Student: The target is a phage tail assembly protein from Enterobacterales, possibly a single domain of it. The site consists of helices and adjoining loops.

Target sequence: MSKEELQTELQAENQNTGVAVDGGVTGDNVVTLIAPITRGDMVINTVTITDAMRHPGALRGLKLFEVMQGDVNSLIKLLPRVTSPMLTEADVYAMDSSDFSALSIQVVNFFAR

Starting binder sequence: SKREVRRIIRRIERNLALLKRLAKGDPELEEQYEALREEVMKFFKKHRKELEGGLEGDSPKIKRIRARFIKLFGISTLMALYFEKQNQ

This is the structural model for those sequences.
């Protein structure tokens, strides 16, 4: 299978998840939150997927193929390890579903970069 | 069609062989390879008849199997890209 066919099939899989993607994402690894997260005096408006994603240790206790499929339980555990500002599991569990979907897509897209 | 399904199966098998080679000597990557391998083999065994038939038709069952099959192929390819970057 050619590189172009592979990219087309991967893009089709992302669309089949029913995920709404904000095409206005700043940078390849940054998500601007629709619903900012407030933690004490701190307001989180943007979240970055960090280079921790490059290290297999970030996947400890998780199955990579499930992360690549956008498995919610896997992403709730993964995102605290790979986000800046760091999101807690509680943040991820409670966040706007569109923002969660955008972060999930950035994680999956990281594997294609 | 039966021909397309066989081609994709061979590509998945080639991707698994590549992942095994790339994971050699790295316990974390080996664990990820084995997890995918187990999932793929389970899927092939469970749906052998439908795969041999070429996944044709519009039944909800066939649609689900076809979607999962294409997803497993995409994942095997994406994981190969990830493993290759770990070995650079």
């Amino acid at each position: 299978m050619s590189k172009e066919e592979l990219q087309t099939e991967l893009q089709a899989e992302n669309q089949n998840t029913g995920v709404a993607v904000d095409g206005g994402v700043t940078g390849d690894n940054v998500v601007t939150l629709i619903a900012p997260i407030t933690r004490g005096d701190m307001v989180i408006n943007t979240v970055t997927i960090t280079d921790a994603m490059r290290h297999p240790g970030a996947l400890r206790g998780l199955k990579l193929f499930e992360v690549m499929q956008g498995d919610v339980n896997s992403l709730i555990k993964l995102l605290p390890r790979v986000t800046s500002p760091m999101l807690t599991e509680a943040d991820v569990y409670a966040m706007d579903s569109s923002d969660f979907s955008a972060l999930s897509i950035q994680v999956v897209n990281f594997f294609a970069r | 069609s039966k021909r397309e399904v066989r081609r994709i199966i061979r590509r998945i098998e080639r991707n698994l062989a590549l992942l095994k080679r790339l994971a050699k000597g790295d316990p974390e990557l080996e664990e990820q390879y084995e997890a995918l391998r187990e999932e793929v083999m389970k899927f092939f065994k469970k749906h052998r008849k439908e795969l041999e038939g070429g996944l044709e038709g519009d039944s909800p069952k066939i649609k689900r199997i076809r979607a999962r099959f294409i997803k497993l192929f995409g994942i095997s390819t994406l994981m190969a890209l990830y493993f290759e970057k770990q070995n650079q």

Tutor: All structures and outcomes here are computed predictions, untested by experiment.

Student: How does L78->F/M79->I in the binder's third helix fare?

Tutor: L78 rests against target L10, M68, F111 and A112, and M79 against target L64, F65 and M68. This candidate is predicted to bind more weakly than the start, which remains the reference, our best design so far. No reliable pose emerges. The new shapes may fit this hydrophobic patch poorly, though neither substitution can be blamed individually.

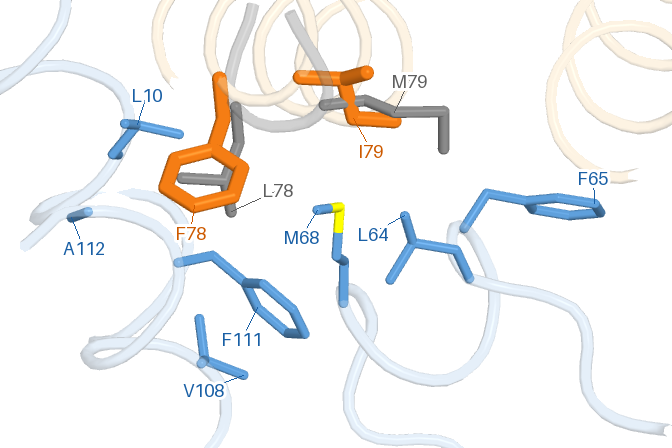
L78->F/M79->I is overlaid on the earlier pose near target F65, M68 and F111, with old side chains gray, new ones orange and target residues blue. Dashes in these pictures mark polar contacts in a single prediction; the description keeps to bonds found in a majority of the models.

Student: What about R68->Y in the same helix?

Tutor: R68 hydrogen-bonds to target Q69. The substitution is predicted to improve binding and enters the reference. Tyrosine keeps that bond, and its stiffer side chain may present the bonding group more steadily.

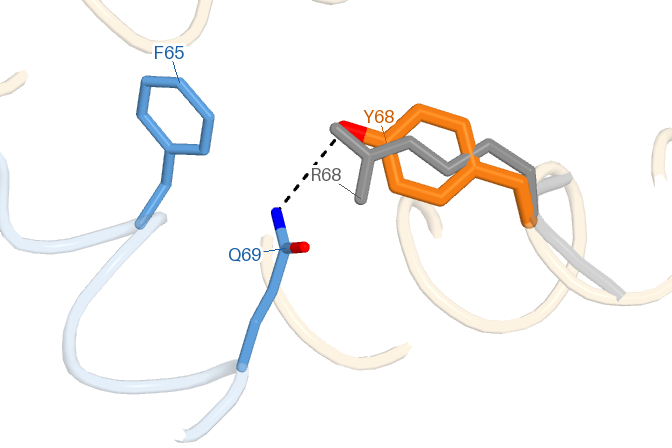
R68->Y appears beside target F65 and Q69, with the old binder laid onto the new pose.

Student: And L78->F/M79->V?

Tutor: In the reference, L78 touches target M68, F111 and A112, while M79 meets target L64, F65 and M68. The candidate is a far poorer predicted binder and cannot be placed with confidence. Valine, like isoleucine, branches near the backbone and lacks methionine's reach, but the bulky F78 shared by both candidates could equally be responsible.

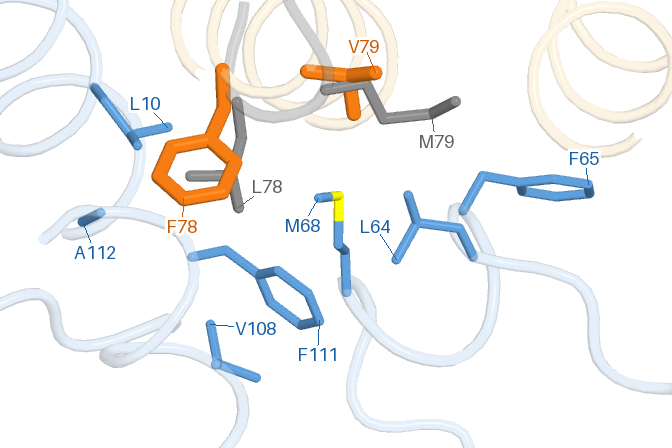
L78->F/M79->V is overlaid on the earlier pose near target L64, M68 and F111.

Student: What happens with I75->S?

Tutor: I75, also in the third helix, lies against target F65, M68 and Q69. Serine is expected to reduce affinity sharply, so isoleucine stays. The pose becomes uncertain, plausibly because a small polar group cannot cover the target's phenylalanine and methionine.

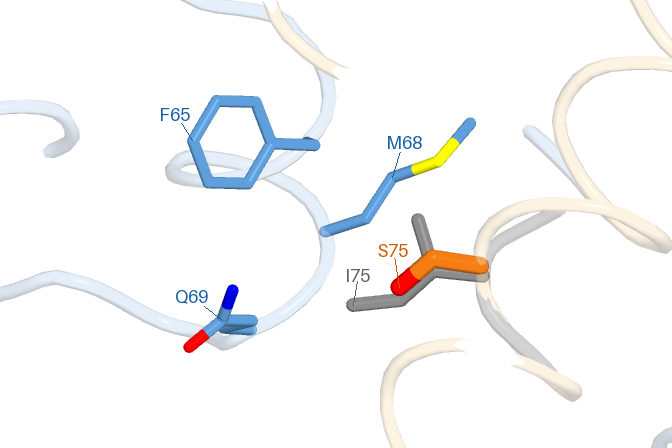
I75->S is overlaid on the earlier pose beside target F65, M68 and Q69.

Student: What does L36->F do in the second helix?

Tutor: L36 contacts target F65. This candidate is predicted to bind more tightly and becomes the reference. F36 has the same partner, so the gain may come from a closer fit between aromatic rings.

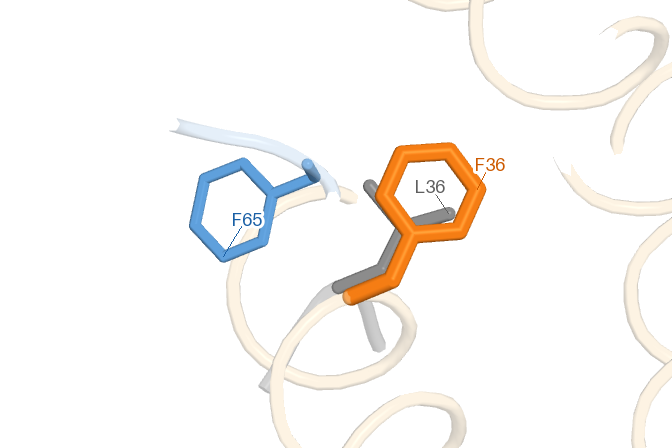
L36->F is shown with target F65.

Student: How about E39->L, a turn further along?

Tutor: E39 also leans on target F65. With leucine, the design is expected to be a much weaker binder, and it is set aside. There is no dependable pose to interpret, but this position may need polarity despite its hydrophobic neighbour.

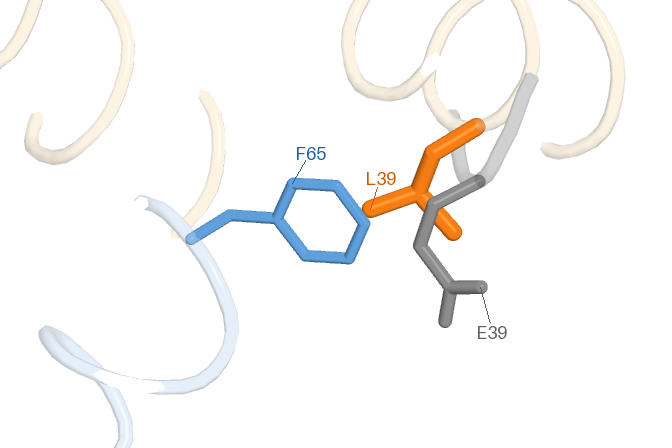
E39->L is shown beside target F65.

Student: And E39->F/Q86->F together?

Tutor: E39 touches target F65, while Q86, in the third helix, hydrogen-bonds to the backbone of target R54 and touches P56. The pair is predicted to impair binding severely and is dropped. The new rings still meet F65 and P56, and binder K85 gains a hydrogen bond to the backbone of target F110, but the R54 bond disappears. That loss, the removal of glutamate, or both could be the cause.

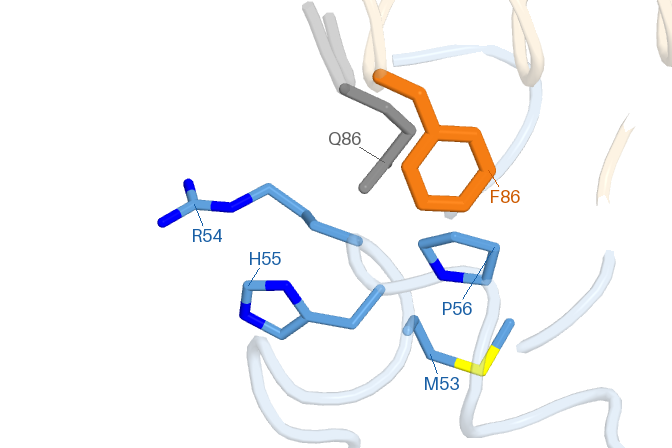
Q86->F is shown with target M53, R54, H55 and P56.

Student: What comes of A35->G?

Tutor: A35, in the second helix, sits against target K63 and F65. The candidate is predicted to bind far more weakly, so alanine remains. Glycine only grazes F65. Removing the methyl group probably leaves a gap, and glycine's flexibility may also loosen the helix.

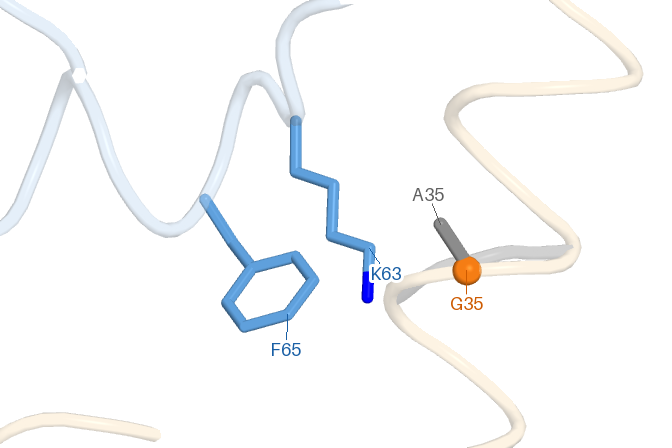
A35->G appears with target K63 and F65.

Student: What about E39->V?

Tutor: The reference still has E39 against target F65. Valine is expected to reduce affinity greatly and is not kept. It still touches F65, and binder Y82 gains contact with target L59, but binder A35 loses target K63. Losing the charge may be costly, and valine also suits helices poorly.

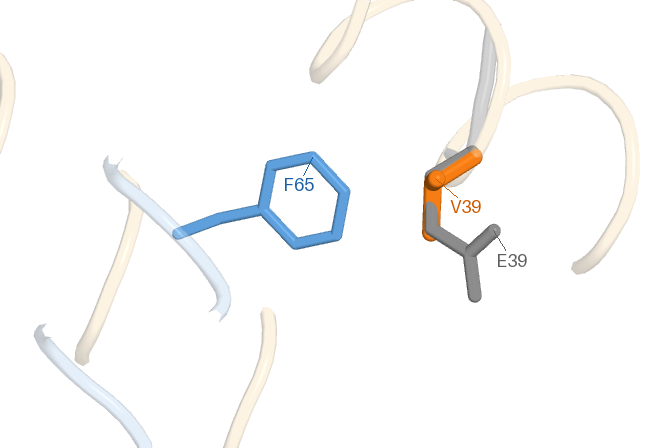
E39->V appears near target F65, with the old binder laid onto the new pose.

Student: How does Y68->H compare?

Tutor: Y68 holds the hydrogen bond to target Q69. Histidine gives a poorer predicted binder, so tyrosine stays. H68 makes no lasting target contact, suggesting that it lacks the reach arginine and tyrosine share.

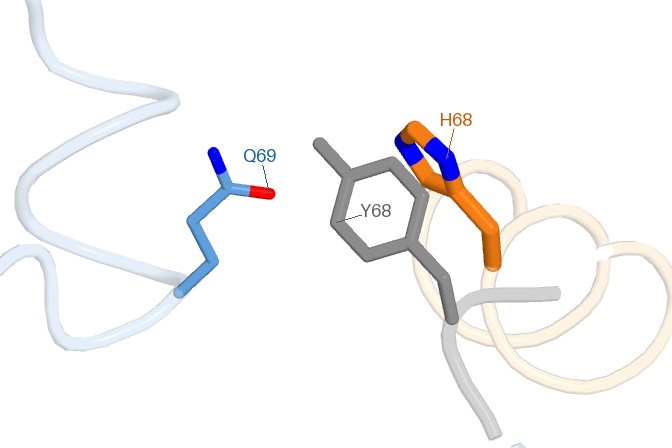
Y68->H is shown with target Q69.

Student: What is the effect of Q86->D?

Tutor: Q86 hydrogen-bonds to the backbone of target R54 and rests against target P56. The candidate is expected to be a weaker binder, so glutamine remains. Aspartate still touches P56 but loses the R54 bond, perhaps because it is shorter and lacks glutamine's amide donor. The pose shifts: binder R11 forms a salt bridge with target E13, binder F73 meets that same glutamate, and binder Y82 reaches target L59. These additions apparently do not make up the loss.

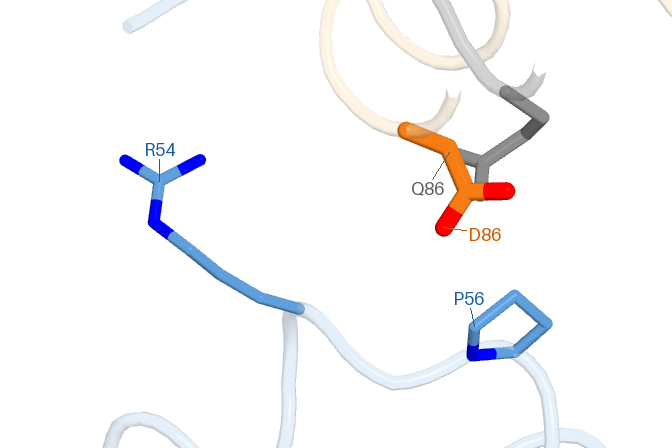
Q86->D appears beside target R54 and P56.

Student: And E39->D?

Tutor: This shortens the acidic side chain resting on target F65. The candidate is predicted to bind more weakly, leaving the reference unchanged. D39 still meets F65, and binder F73 now touches target E13. The setback is smaller than with the hydrophobic replacements, which suggests that both charge and length matter, although no salt bridge appears to explain this.

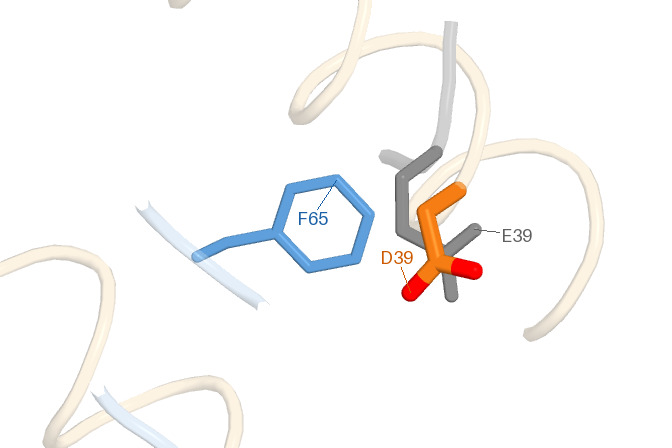
E39->D is drawn next to target F65.

Student: What does E28->H do?

Tutor: E28, early in the second helix, lies against target P56. Predicted binding is essentially unchanged, and the reference keeps glutamate. Histidine also touches P56, while binder Q86 loses its contact with that proline. The negative charge seems dispensable here.

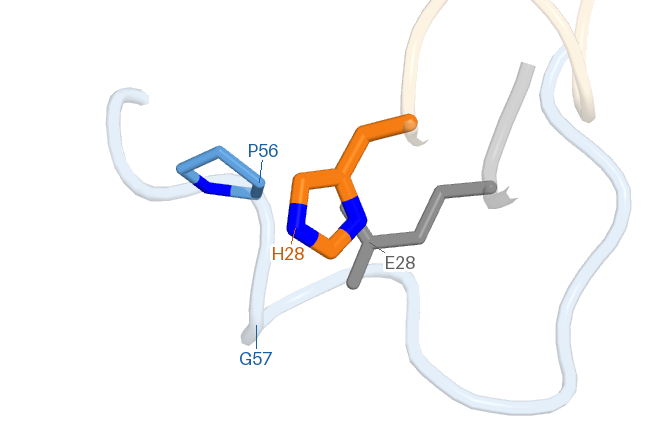
E28->H is shown near target P56 and G57.

Student: What about F73->W/E84->L in the third helix?

Tutor: Neither residue has a steady target partner in the reference. The candidate is expected to be a stronger binder, and both substitutions carry forward. W73 hydrogen-bonds to target E13 and lies against E13 and T17, while L84 meets target K3, L6 and Q7. The pose shifts, with binder N15 hydrogen-bonding to target E13, binder L18 reaching target L6, and binder I70 reaching target T17. Tryptophan's ring NH and leucine's nonpolar surface may together help engage the target's N-terminal helix, but their shares cannot be separated.

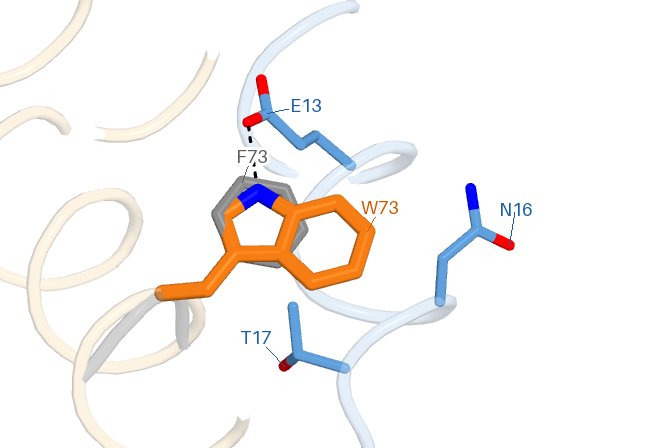
Shown near target E13, N16 and T17 is F73->W, with the old binder laid onto the new pose.

Student: How does L84->A fare?

Tutor: L84 nestles against target K3, L6 and Q7. Trimming it is predicted to impair binding, so leucine stays. Alanine only brushes K3 and L6, which suggests that leucine's extra bulk provides useful packing.

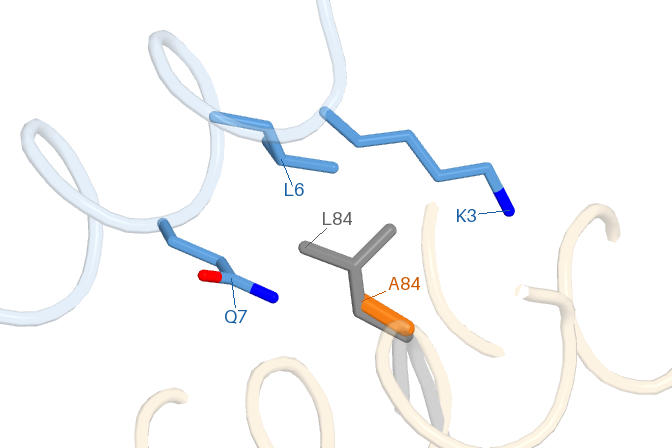
L84->A appears with target K3, L6 and Q7.

Student: And next door, K85->R?

Tutor: K85 lies along target R113 and hydrogen-bonds to its backbone. Expected affinity is about the same, and the reference stands. Arginine keeps those contacts and adds a bond to the backbone of target F111, while binder Q88 reaches target K3. The contacts do not explain why these additions bring no gain.

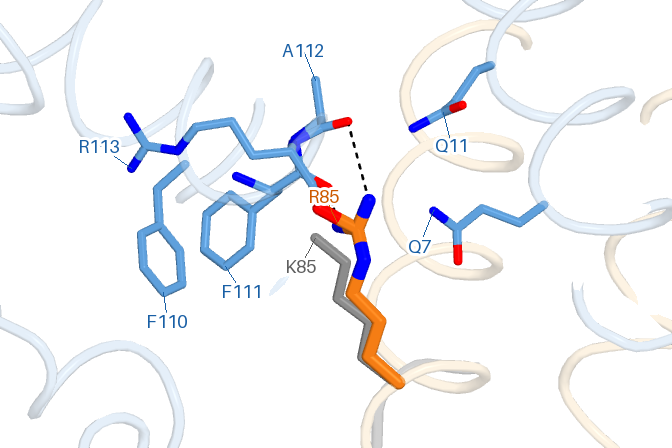
K85->R is shown with target F111, A112 and R113.

Student: What happens with E28->F?

Tutor: E28 still touches target P56. Phenylalanine is expected to enhance affinity and joins the reference. Its ring covers both target P56 and L59, a hydrophobic surface that glutamate and histidine only partly reach. That apparently outweighs losing binder K71's contact with target Q69 and the hydrogen bond from binder G74's backbone to target N14.

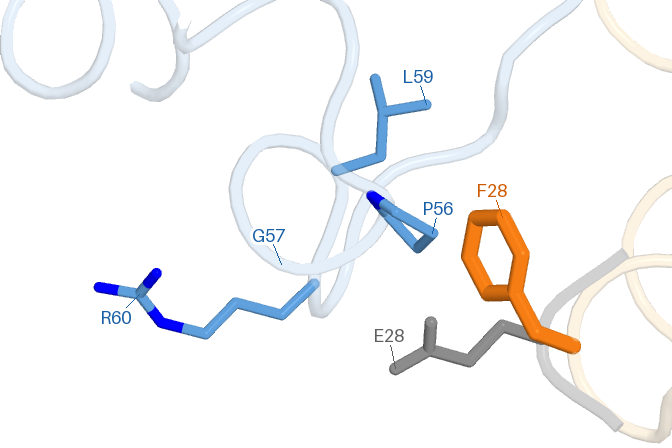
E28->F is drawn with target P56, G57, L59 and R60.

Student: What about L84->Y?

Tutor: L84 now rests on target L6 and Q7. Tyrosine makes a poorer predicted binder and is not adopted. It touches target K3 and hydrogen-bonds to its backbone, but gives up L6 and Q7, and binder N87 loses its backbone bond to K3. Taken with alanine, this suggests that a medium-sized aliphatic side chain fits best.

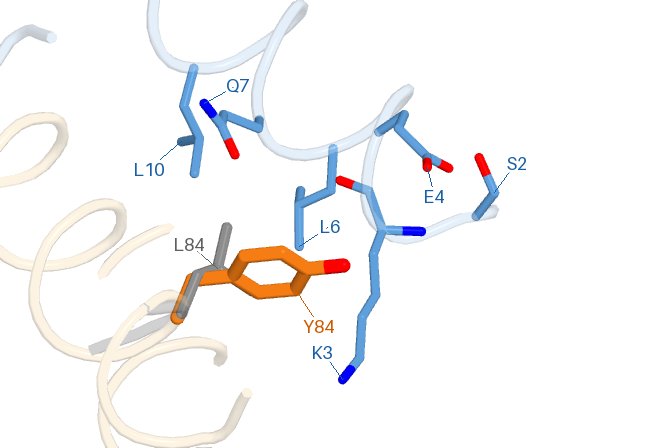
L84->Y appears near target K3, L6 and Q7.

Student: Which design comes out best overall?

Tutor: The one carrying E28->F/L36->F/R68->Y/F73->W/E84->L. It is predicted to bind far more tightly than the start, with a confidently modelled interface.

Its sequence is: SKREVRRIIRRIERNLALLKRLAKGDPFLEEQYEAFREEVMKFFKKHRKELEGGLEGDSPKIKRIRAYFIKLWGISTLMALYFLKQNQ

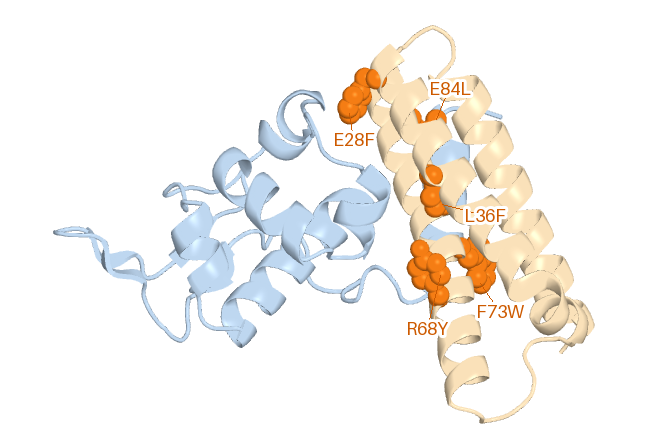
The final complex shows the target in pale blue and the binder in pale orange, with side chains that differ from the start as orange spheres.

Student: So what does this target want from a binder?

Tutor: The predictions favor a hydrophobic core, with binder I75, L78, M79 and Y82 covering target L64, F65, M68 and F111. Around target F65, they prefer alanine at binder position 35, phenylalanine at 36 and glutamate at 39. Binder F28 suits target P56 and L59, while binder W73 and L84 together extend the interface along the target's N-terminal helix.

Hydrogen bonds border that core: binder Y68 reaches target Q69, binder Q32 the backbone of target L62 and L64, and binder Q86 the backbone of target R54.

On the binder, the predictions argue against shrinking positions 35, 68, 75 or 84, making 39 hydrophobic or shorter, placing aspartate at 86 or tyrosine at 84, and pairing F78 with isoleucine or valine at 79.